Editing a nanobody against a bacterial addiction module toxin

The target, a bacterial addiction module toxin: MYQVILEEPVQRQIRKLDPFVQKRLFRALVKLEKNPRAAGTKKLRGINDLYRLRVGDFRVLYQIEDDKLFVLVVALGHRRDIYRF

The starting nanobody, numbered sequentially along its chain: QVQLQQSGGGLVQAGGSLRLSCAASGRTFSSYTVGWFRQAPGKEREFVGGINLFFDVITYADSVRGRFTISRDDAKATVYLQMNSLKPEDTAVYYCATIRGILGESLKSGYPIWGQGTQVTVSS

Folding the sequences together gives this model.
Amino acid sequence: MYQVILEEPVQRQIRKLDPFVQKRLFRALVKLEKNPRAAGTKKLRGINDLYRLRVGDFRVLYQIEDDKLFVLVVALGHRRDIYRF
Amino acid sequence: QVQLQQSGGGLVQAGGSLRLSCAASGRTFSSYTVGWFRQAPGKEREFVGGINLFFDVITYADSVRGRFTISRDDAKATVYLQMNSLKPEDTAVYYCATIRGILGESLKSGYPIWGQGTQVTVSS
Repeated sequence: MYQVILEEPVQRQIRKLDPFVQKRLFRALVKLEKNPRAAGTKKLRGINDLYRLRVGDFRVLYQIEDDKLFVLVVALGHRRDIYRF
Repeated sequence: QVQLQQSGGGLVQAGGSLRLSCAASGRTFSSYTVGWFRQAPGKEREFVGGINLFFDVITYADSVRGRFTISRDDAKATVYLQMNSLKPEDTAVYYCATIRGILGESLKSGYPIWGQGTQVTVSS
């Protein structure tokens, strides 16, 4: 199973969201523990080791380190900021 | 590196209560998941309950649900296990363990960092 780790900027972003959204993010992130490449994820073209997970109006960017079994969540963005993803 | 210091065990009569403490050294306490485990003589270590400190999500084993409560004090970087309505079957060495990150529904295993253990004895 993979260890899912939130980088500090992501932690600060999540803490500002309402609790319902936080719970939704928790449930989605927990699924990455078993399979960080499951249905609903996308490898971003042109960016090495970067993946995207959609959770409601939010997009979660993460890296997978298979040799260490880590999923490192590096960014969180709202879909209205689509030009950033 | 994070280290765990446990306290609060002892001898108690059935029906009584104890509170176990698990104090973490180091920074970013809220980035961790903490699990409570117990091991009775001759038995395998079993999961008791756990907390994801970032999301404040708590899970209990069925055998203790409704009797045990996990809580936290961020100022002291400490997680507590409040044990009420204790039974002789709860007699064991209790351990806390921790890991950085989200170890959501997989709270039962994979912890690299363990406290020293504390004995809880419940007499009839």

Every structure and binding effect described here was inferred by computation, and none was observed in an experiment.

The first variant combined F55Y in the binder's CDR2 with G101H in CDR3, and it ranked worse than the starting design, which remained the template. F55 had rested against the target's L6, I14, Q22 and F26, a mostly hydrophobic patch, while G101 only grazed target V4. The variant could not be placed reliably on the toxin. Burying a tyrosine hydroxyl can be costly, as can putting a ring where glycine was, and either edit may have been responsible.

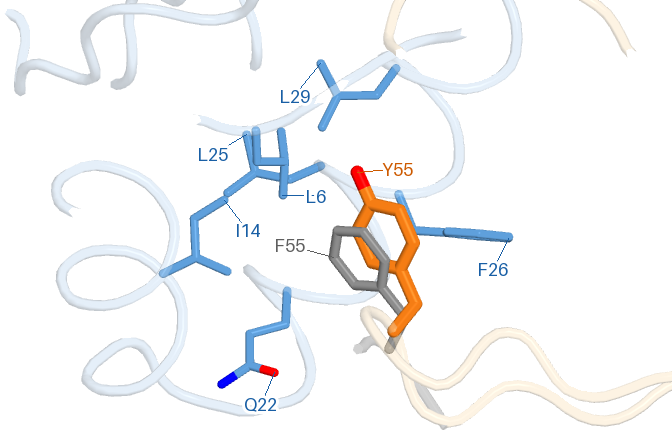
F55Y, laid onto the earlier design's pose near target L6, I14, Q22 and F26; in the close-ups, old side chains are gray, new ones orange and target residues blue. These views use one predicted model apiece and draw its polar contacts as dashes; the text counts only contacts that most of the models share.

S30A, G101R and E105D together also ranked worse and were dropped. In the template, CDR1 residue S30 formed a hydrogen bond with the target's R15, and E105 of CDR3 brushed the target's V30 and E33. Alanine lacks the serine hydroxyl, and arginine again added bulk at 101, but the variant's position was too uncertain to show which change mattered.

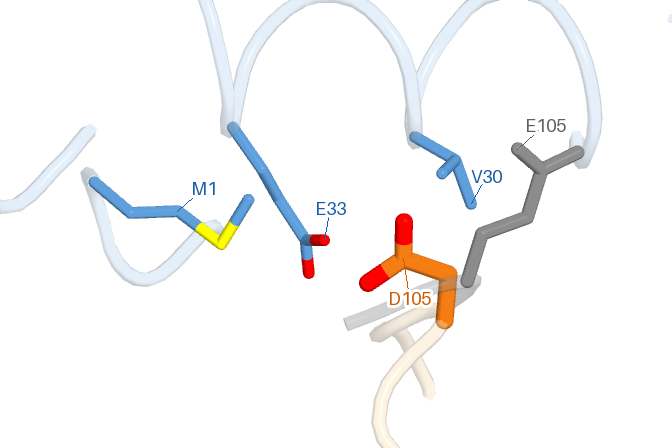
E105D beside target M1, V30 and E33.

G101Y on its own was predicted to be harmful, so the template stayed. The glycine had scarcely met target V4, yet replacing it left no dependable model of the complex. Its neighbor I102 paired backbone to backbone with V4, in a target strand, and the loop may have needed glycine's small size or flexibility to make that approach.

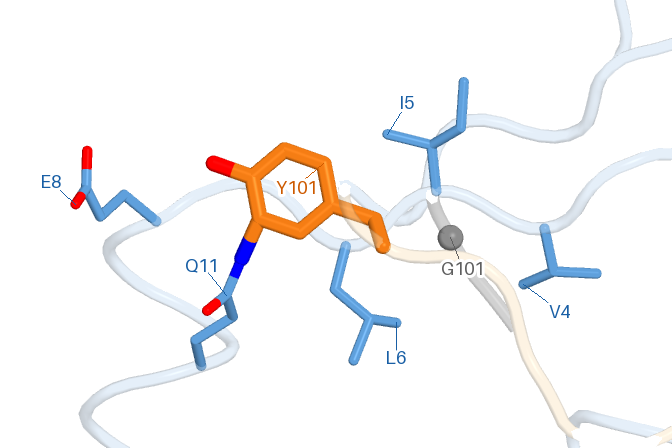
G101Y with target V4, I5, L6, E8 and Q11.

L103R, a single edit in CDR3, ranked far better and became the template. The leucine had bonded to target E33 through its backbone, whereas the arginine only skimmed the target's F26, V30 and E33. The gains appeared nearby: binder R100 settled against target I5, I102 reached V30, and S106 formed a hydrogen bond with E33. Meanwhile, binder S31 lost its bond to Q11, and I102 left L6. A positive charge near the acidic E33 plausibly helped, although the arginine's own light contacts did not explain so large a gain.

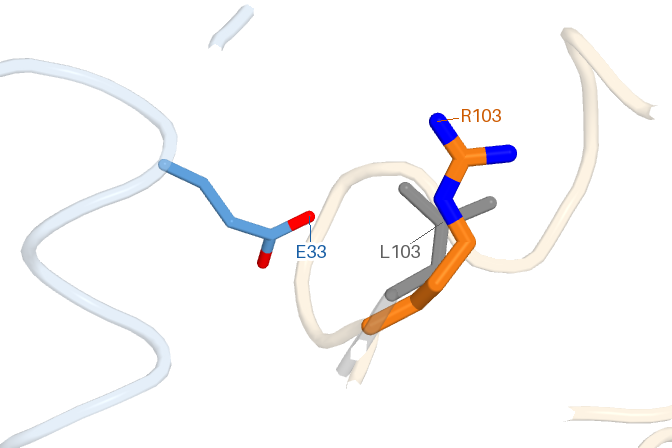
L103R next to target E33.

The combination of D56N, I99S and I102S ranked far worse and was discarded, having no trustworthy placement on the toxin. Binder D56 had made no lasting contact, and I99 had leaned on target Q3. I102 had done more, adding hydrophobic contact with the target's V4, L29 and V30 to its backbone pairing. A small polar serine would cover that surface poorly, which makes I102S the likeliest cause, though it was not tested alone.

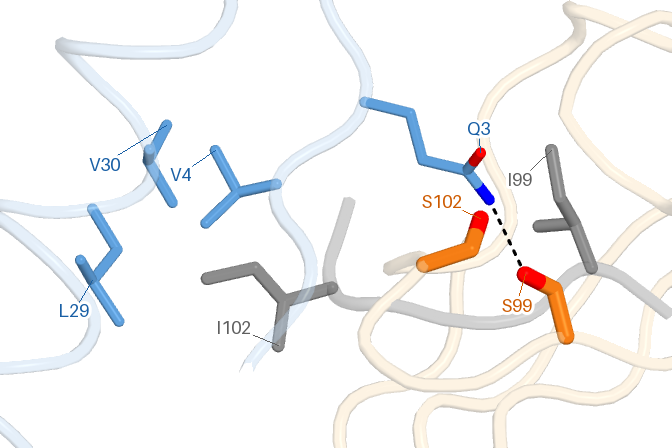
I102S and I99S with target Q3, V4, L29 and V30.

With S31L and S106N, the design ranked far worse, and the template was kept. Binder S31 had been only lightly in touch with target Q11, while S106 held its hydrogen bond to E33. Asparagine can also donate such a bond, but with a different reach and geometry. No clear pose emerged, so its effect could not be separated from that of the bulkier leucine in CDR1.

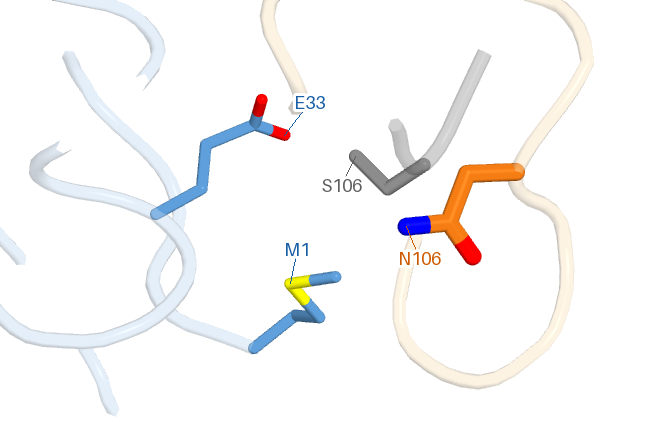
S106N, laid onto the earlier design's pose, with target M1 and E33.

S30F, I99V and S106F were jointly predicted to be very harmful and were not carried forward. F30 merely grazed target R15, where the serine had made a hydrogen bond, and V99 kept only faint contact with Q3. F106 gave up the bond to E33 and found no stable partner. Phenylalanine cannot stand in for a hydroxyl, so the variant probably suffered from losing polar contacts without gaining hydrophobic ones.

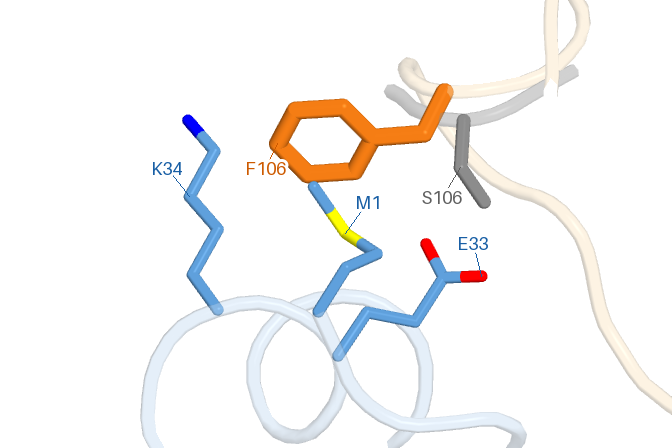
S106F near target M1, E33 and K34.

F54L in CDR2, paired with S109R in CDR3, ranked better and gave the new template. The smaller L54 kept the phenylalanine's contacts with the target's Q11, I14 and R15 but released L6. R109 lay against target L69, where the serine had made no regular contact. The binding pose shifted, and binder Y32 now met L6 and Q11 and formed a hydrogen bond with the L6 backbone. In exchange, I99 and R100 lost their hold on target Q3, and G104 lost its backbone bond to E33. Leucine may have made room for Y32, but the credit belongs to the pair of edits.

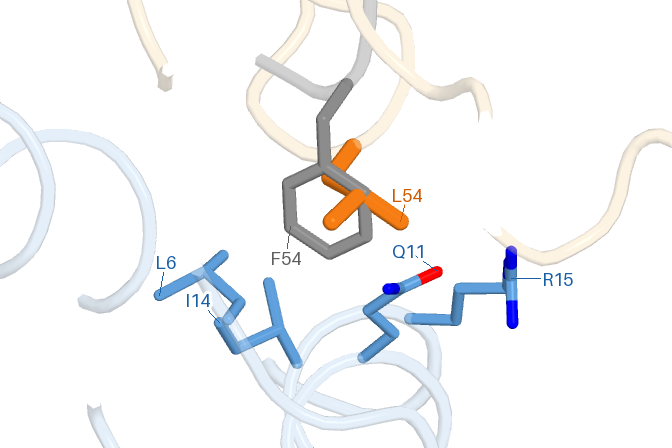
F54L among target L6, Q11, I14 and R15.

The variant carrying L53W and the reversion R103L ranked far worse and was set aside. Binder position 53 made no consistent contact as either residue. R103, however, had by now settled against the target's F26 and V30 and formed a salt bridge with E33, whereas leucine only brushed F26 and E33. Binder Y32 also lost its bond to L6, F55 left L29, and V57 left K23. The result agreed with the earlier benefit of arginine at 103, although the tryptophan may have contributed.

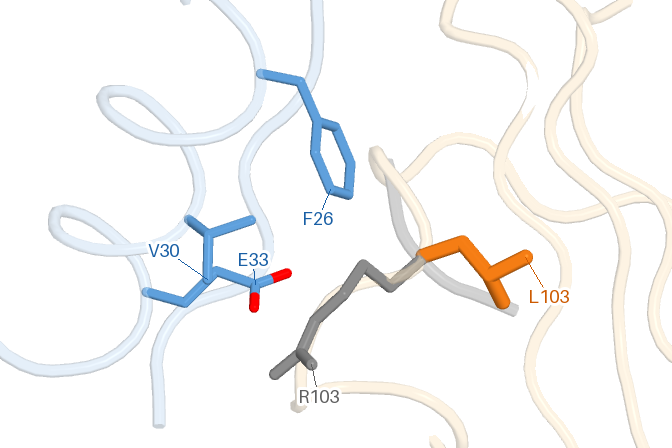
R103L with target F26, V30 and E33.

I99G, K108A and Y111D, all in CDR3, were predicted to be helpful as a group and entered the template. None of the new residues engaged the toxin steadily. I99 had already lost contact, K108 had made a backbone bond to target Q3, and Y111 had rested on target F70. Elsewhere, binder S30 gained a backbone bond to Q11, R103 drew against E33, and S106 bonded to E33, while R103 left F26 and R109 left L69. The edits may have let the loop seat itself differently, since their own contacts did not account for the improvement.

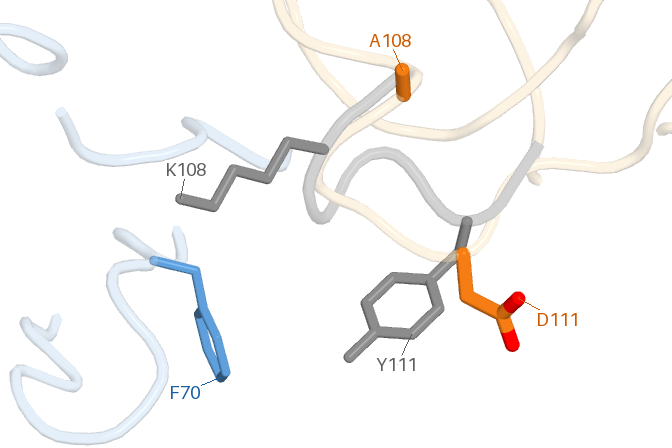
K108A and Y111D with target F70.

Y32R, L54I and V57T ranked worse as a set, leaving the template unchanged. R32 lost the tyrosine's contacts with target L6 and Q11, including the hydrogen bond. I54 still met Q11, I14 and R15, and T57 still met K23 and F26. The visible loss was at 32, but the same partners can hide a poorer fit: isoleucine branches closer to the backbone than leucine, and threonine is more polar than valine.

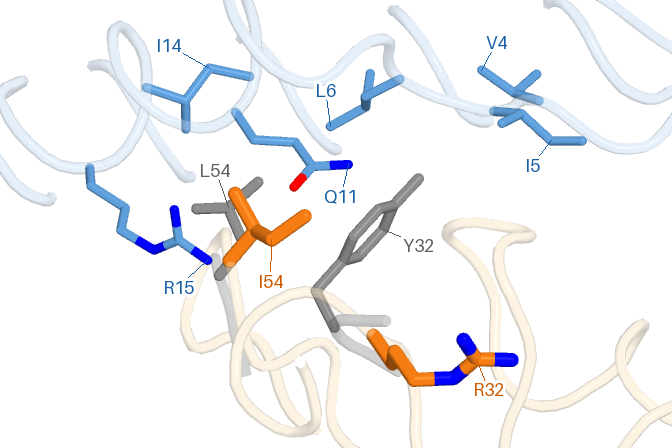
L54I and Y32R with target L6, Q11, I14 and R15.

Alone, G101E ranked far worse and was rejected. The glycine had only slight contact with the target's Q3 and V4, and the glutamate variant could not be positioned with any certainty. Aromatic, basic and acidic replacements had all now appeared in poorer variants, suggesting a constraint of space or backbone shape more than of charge.

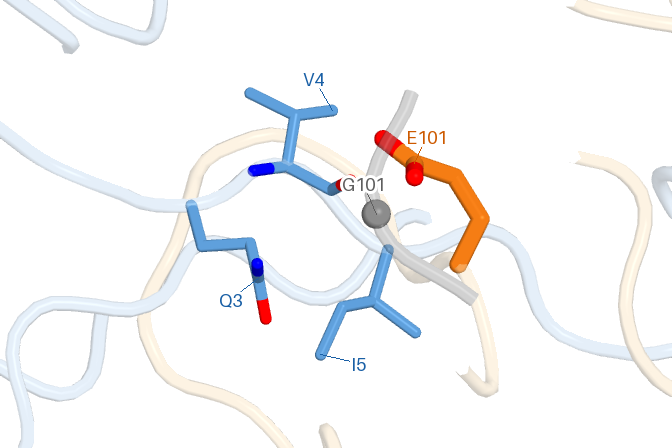
G101E, laid onto the earlier design's pose, beside target Q3, V4 and I5.

L54F with F55W was predicted to be strongly harmful, and neither edit was kept. F54 retained the target's Q11 and R15 but lost I14. W55 retained L6, I14 and F26 but lost Q22 and L25. In CDR1, S30 lost its bond to Q11, and Y32 came away from L6. Enlarging adjacent side chains probably crowded the patch, so that added hydrophobic bulk produced a poorer fit.

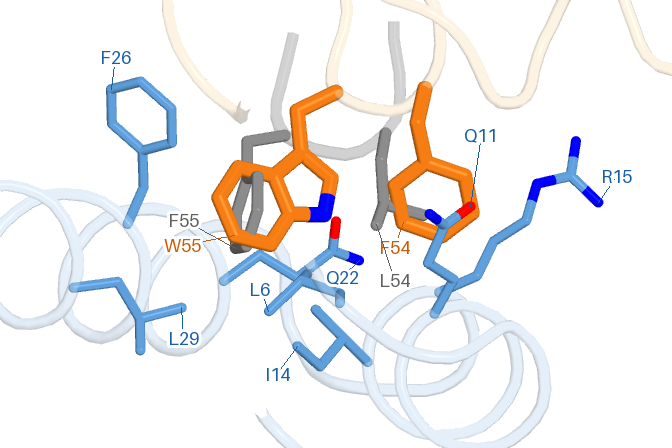
F55W and L54F with target L6, Q11, I14, R15, Q22 and F26.

A variant with I102S, R103L and R109N ranked far worse, and the template stood. S102 preserved the backbone pairing with target V4 but lost the side-chain contacts with V4 and L29. L103 spread over V4, F26, L29, V30 and E33 and made a backbone bond to E33, but could not form the salt bridge. N109 only skimmed M1 and Q3, where arginine had lain against target M1 and bonded to its backbone. Binder S30 also lost its bond to Q11. The leucine's broad contact evidently did not offset these combined losses.

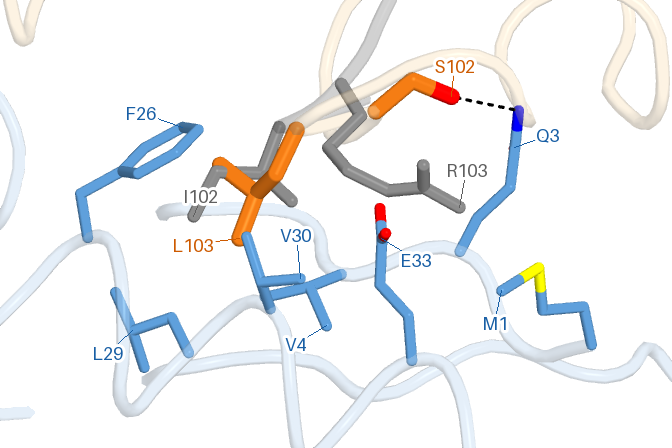
R103L and I102S with target V4, F26, L29, V30 and E33.

S30G and Y32R were predicted to be harmless, ranking about level with the template, which was retained. G30 lost the backbone bond to target Q11, and R32 again lost the contacts with L6 and Q11, while binder S31 gained a hydrogen bond to R15. That bond may have compensated, or these CDR1 contacts may simply have mattered little. Either way, Y32R could not be assumed to explain the earlier decline seen with L54I and V57T.

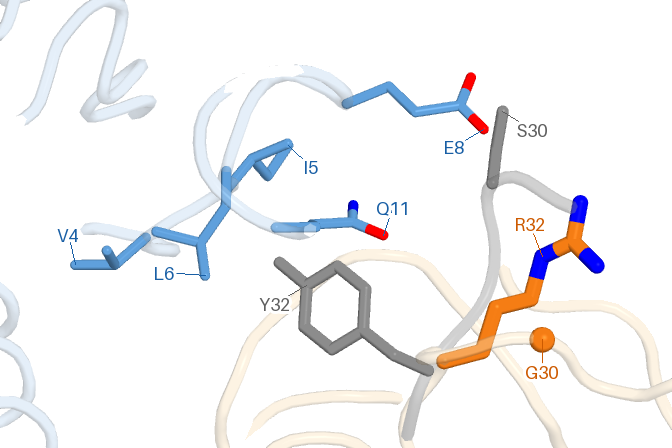
Y32R and S30G near target L6, E8 and Q11.

L54F, F55Q and V57P ranked far worse together and were not adopted. F54 contacted the target's L6, I14, R15 and F26, but Q55 only grazed Q22, abandoning L6, I14, L25 and F26. P57 lost the valine's contacts with K23 and F26. Binder L53 reached Q11 and R103 regained F26, while S30 lost its bond to Q11 and Y32 left L6. The likely cost was exchanging a well-seated aromatic ring for a polar amide, though the other edits may have added to it.

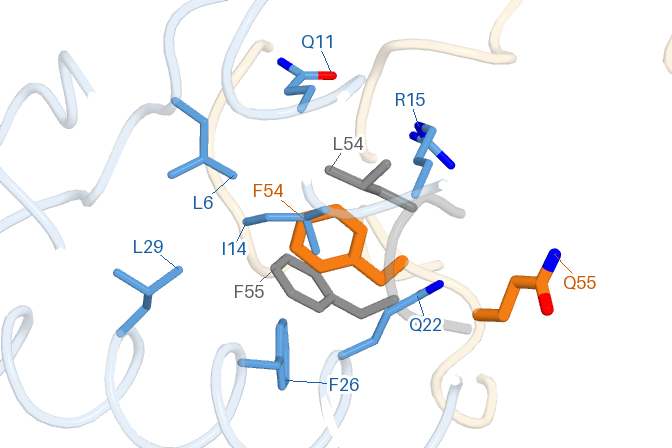
L54F and F55Q with target L6, I14, R15, Q22 and F26.

The best design overall carried F54L, I99G, L103R, K108A, S109R and Y111D. It ranked far better than the start, and its interface was predicted with confidence.

Its sequence: QVQLQQSGGGLVQAGGSLRLSCAASGRTFSSYTVGWFRQAPGKEREFVGGINLLFDVITYADSVRGRFTISRDDAKATVYLQMNSLKPEDTAVYYCATGRGIRGESLARGDPIWGQGTQVTVSS

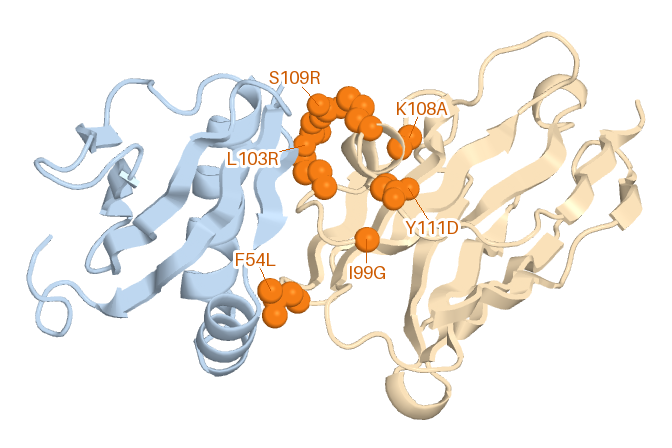
The whole final complex, with the target pale blue, the binder pale orange and side chains that differ from the start as orange spheres.

For this target, the predictions favor moderately sized hydrophobic side chains in CDR2: L54 against the target's Q11, I14 and R15, F55 against L6, I14, Q22, L25 and F26, and V57 beside K23 and F26. In CDR3, they favor glycine at 101, followed by a hydrophobic I102 that pairs with the backbone of target V4 and covers V4 and L29. Target E33 is best met by a positive side chain at 103 and a small hydrogen-bond donor at 106. Binder R100 and R109 add bonds to the backbone of target L6 and M1, while the CDR1 contacts of S30 and Y32 appear more replaceable.

The predictions argue against large side chains at 101, a return to leucine at 103, polar replacements at 55 or 102, extra bulk at 54 and 55 together, and loss of the serine at 106. The evidence is firmest for 101 and 103, which were edited alone; the other preferences are inferred from combined edits and their modelled contacts.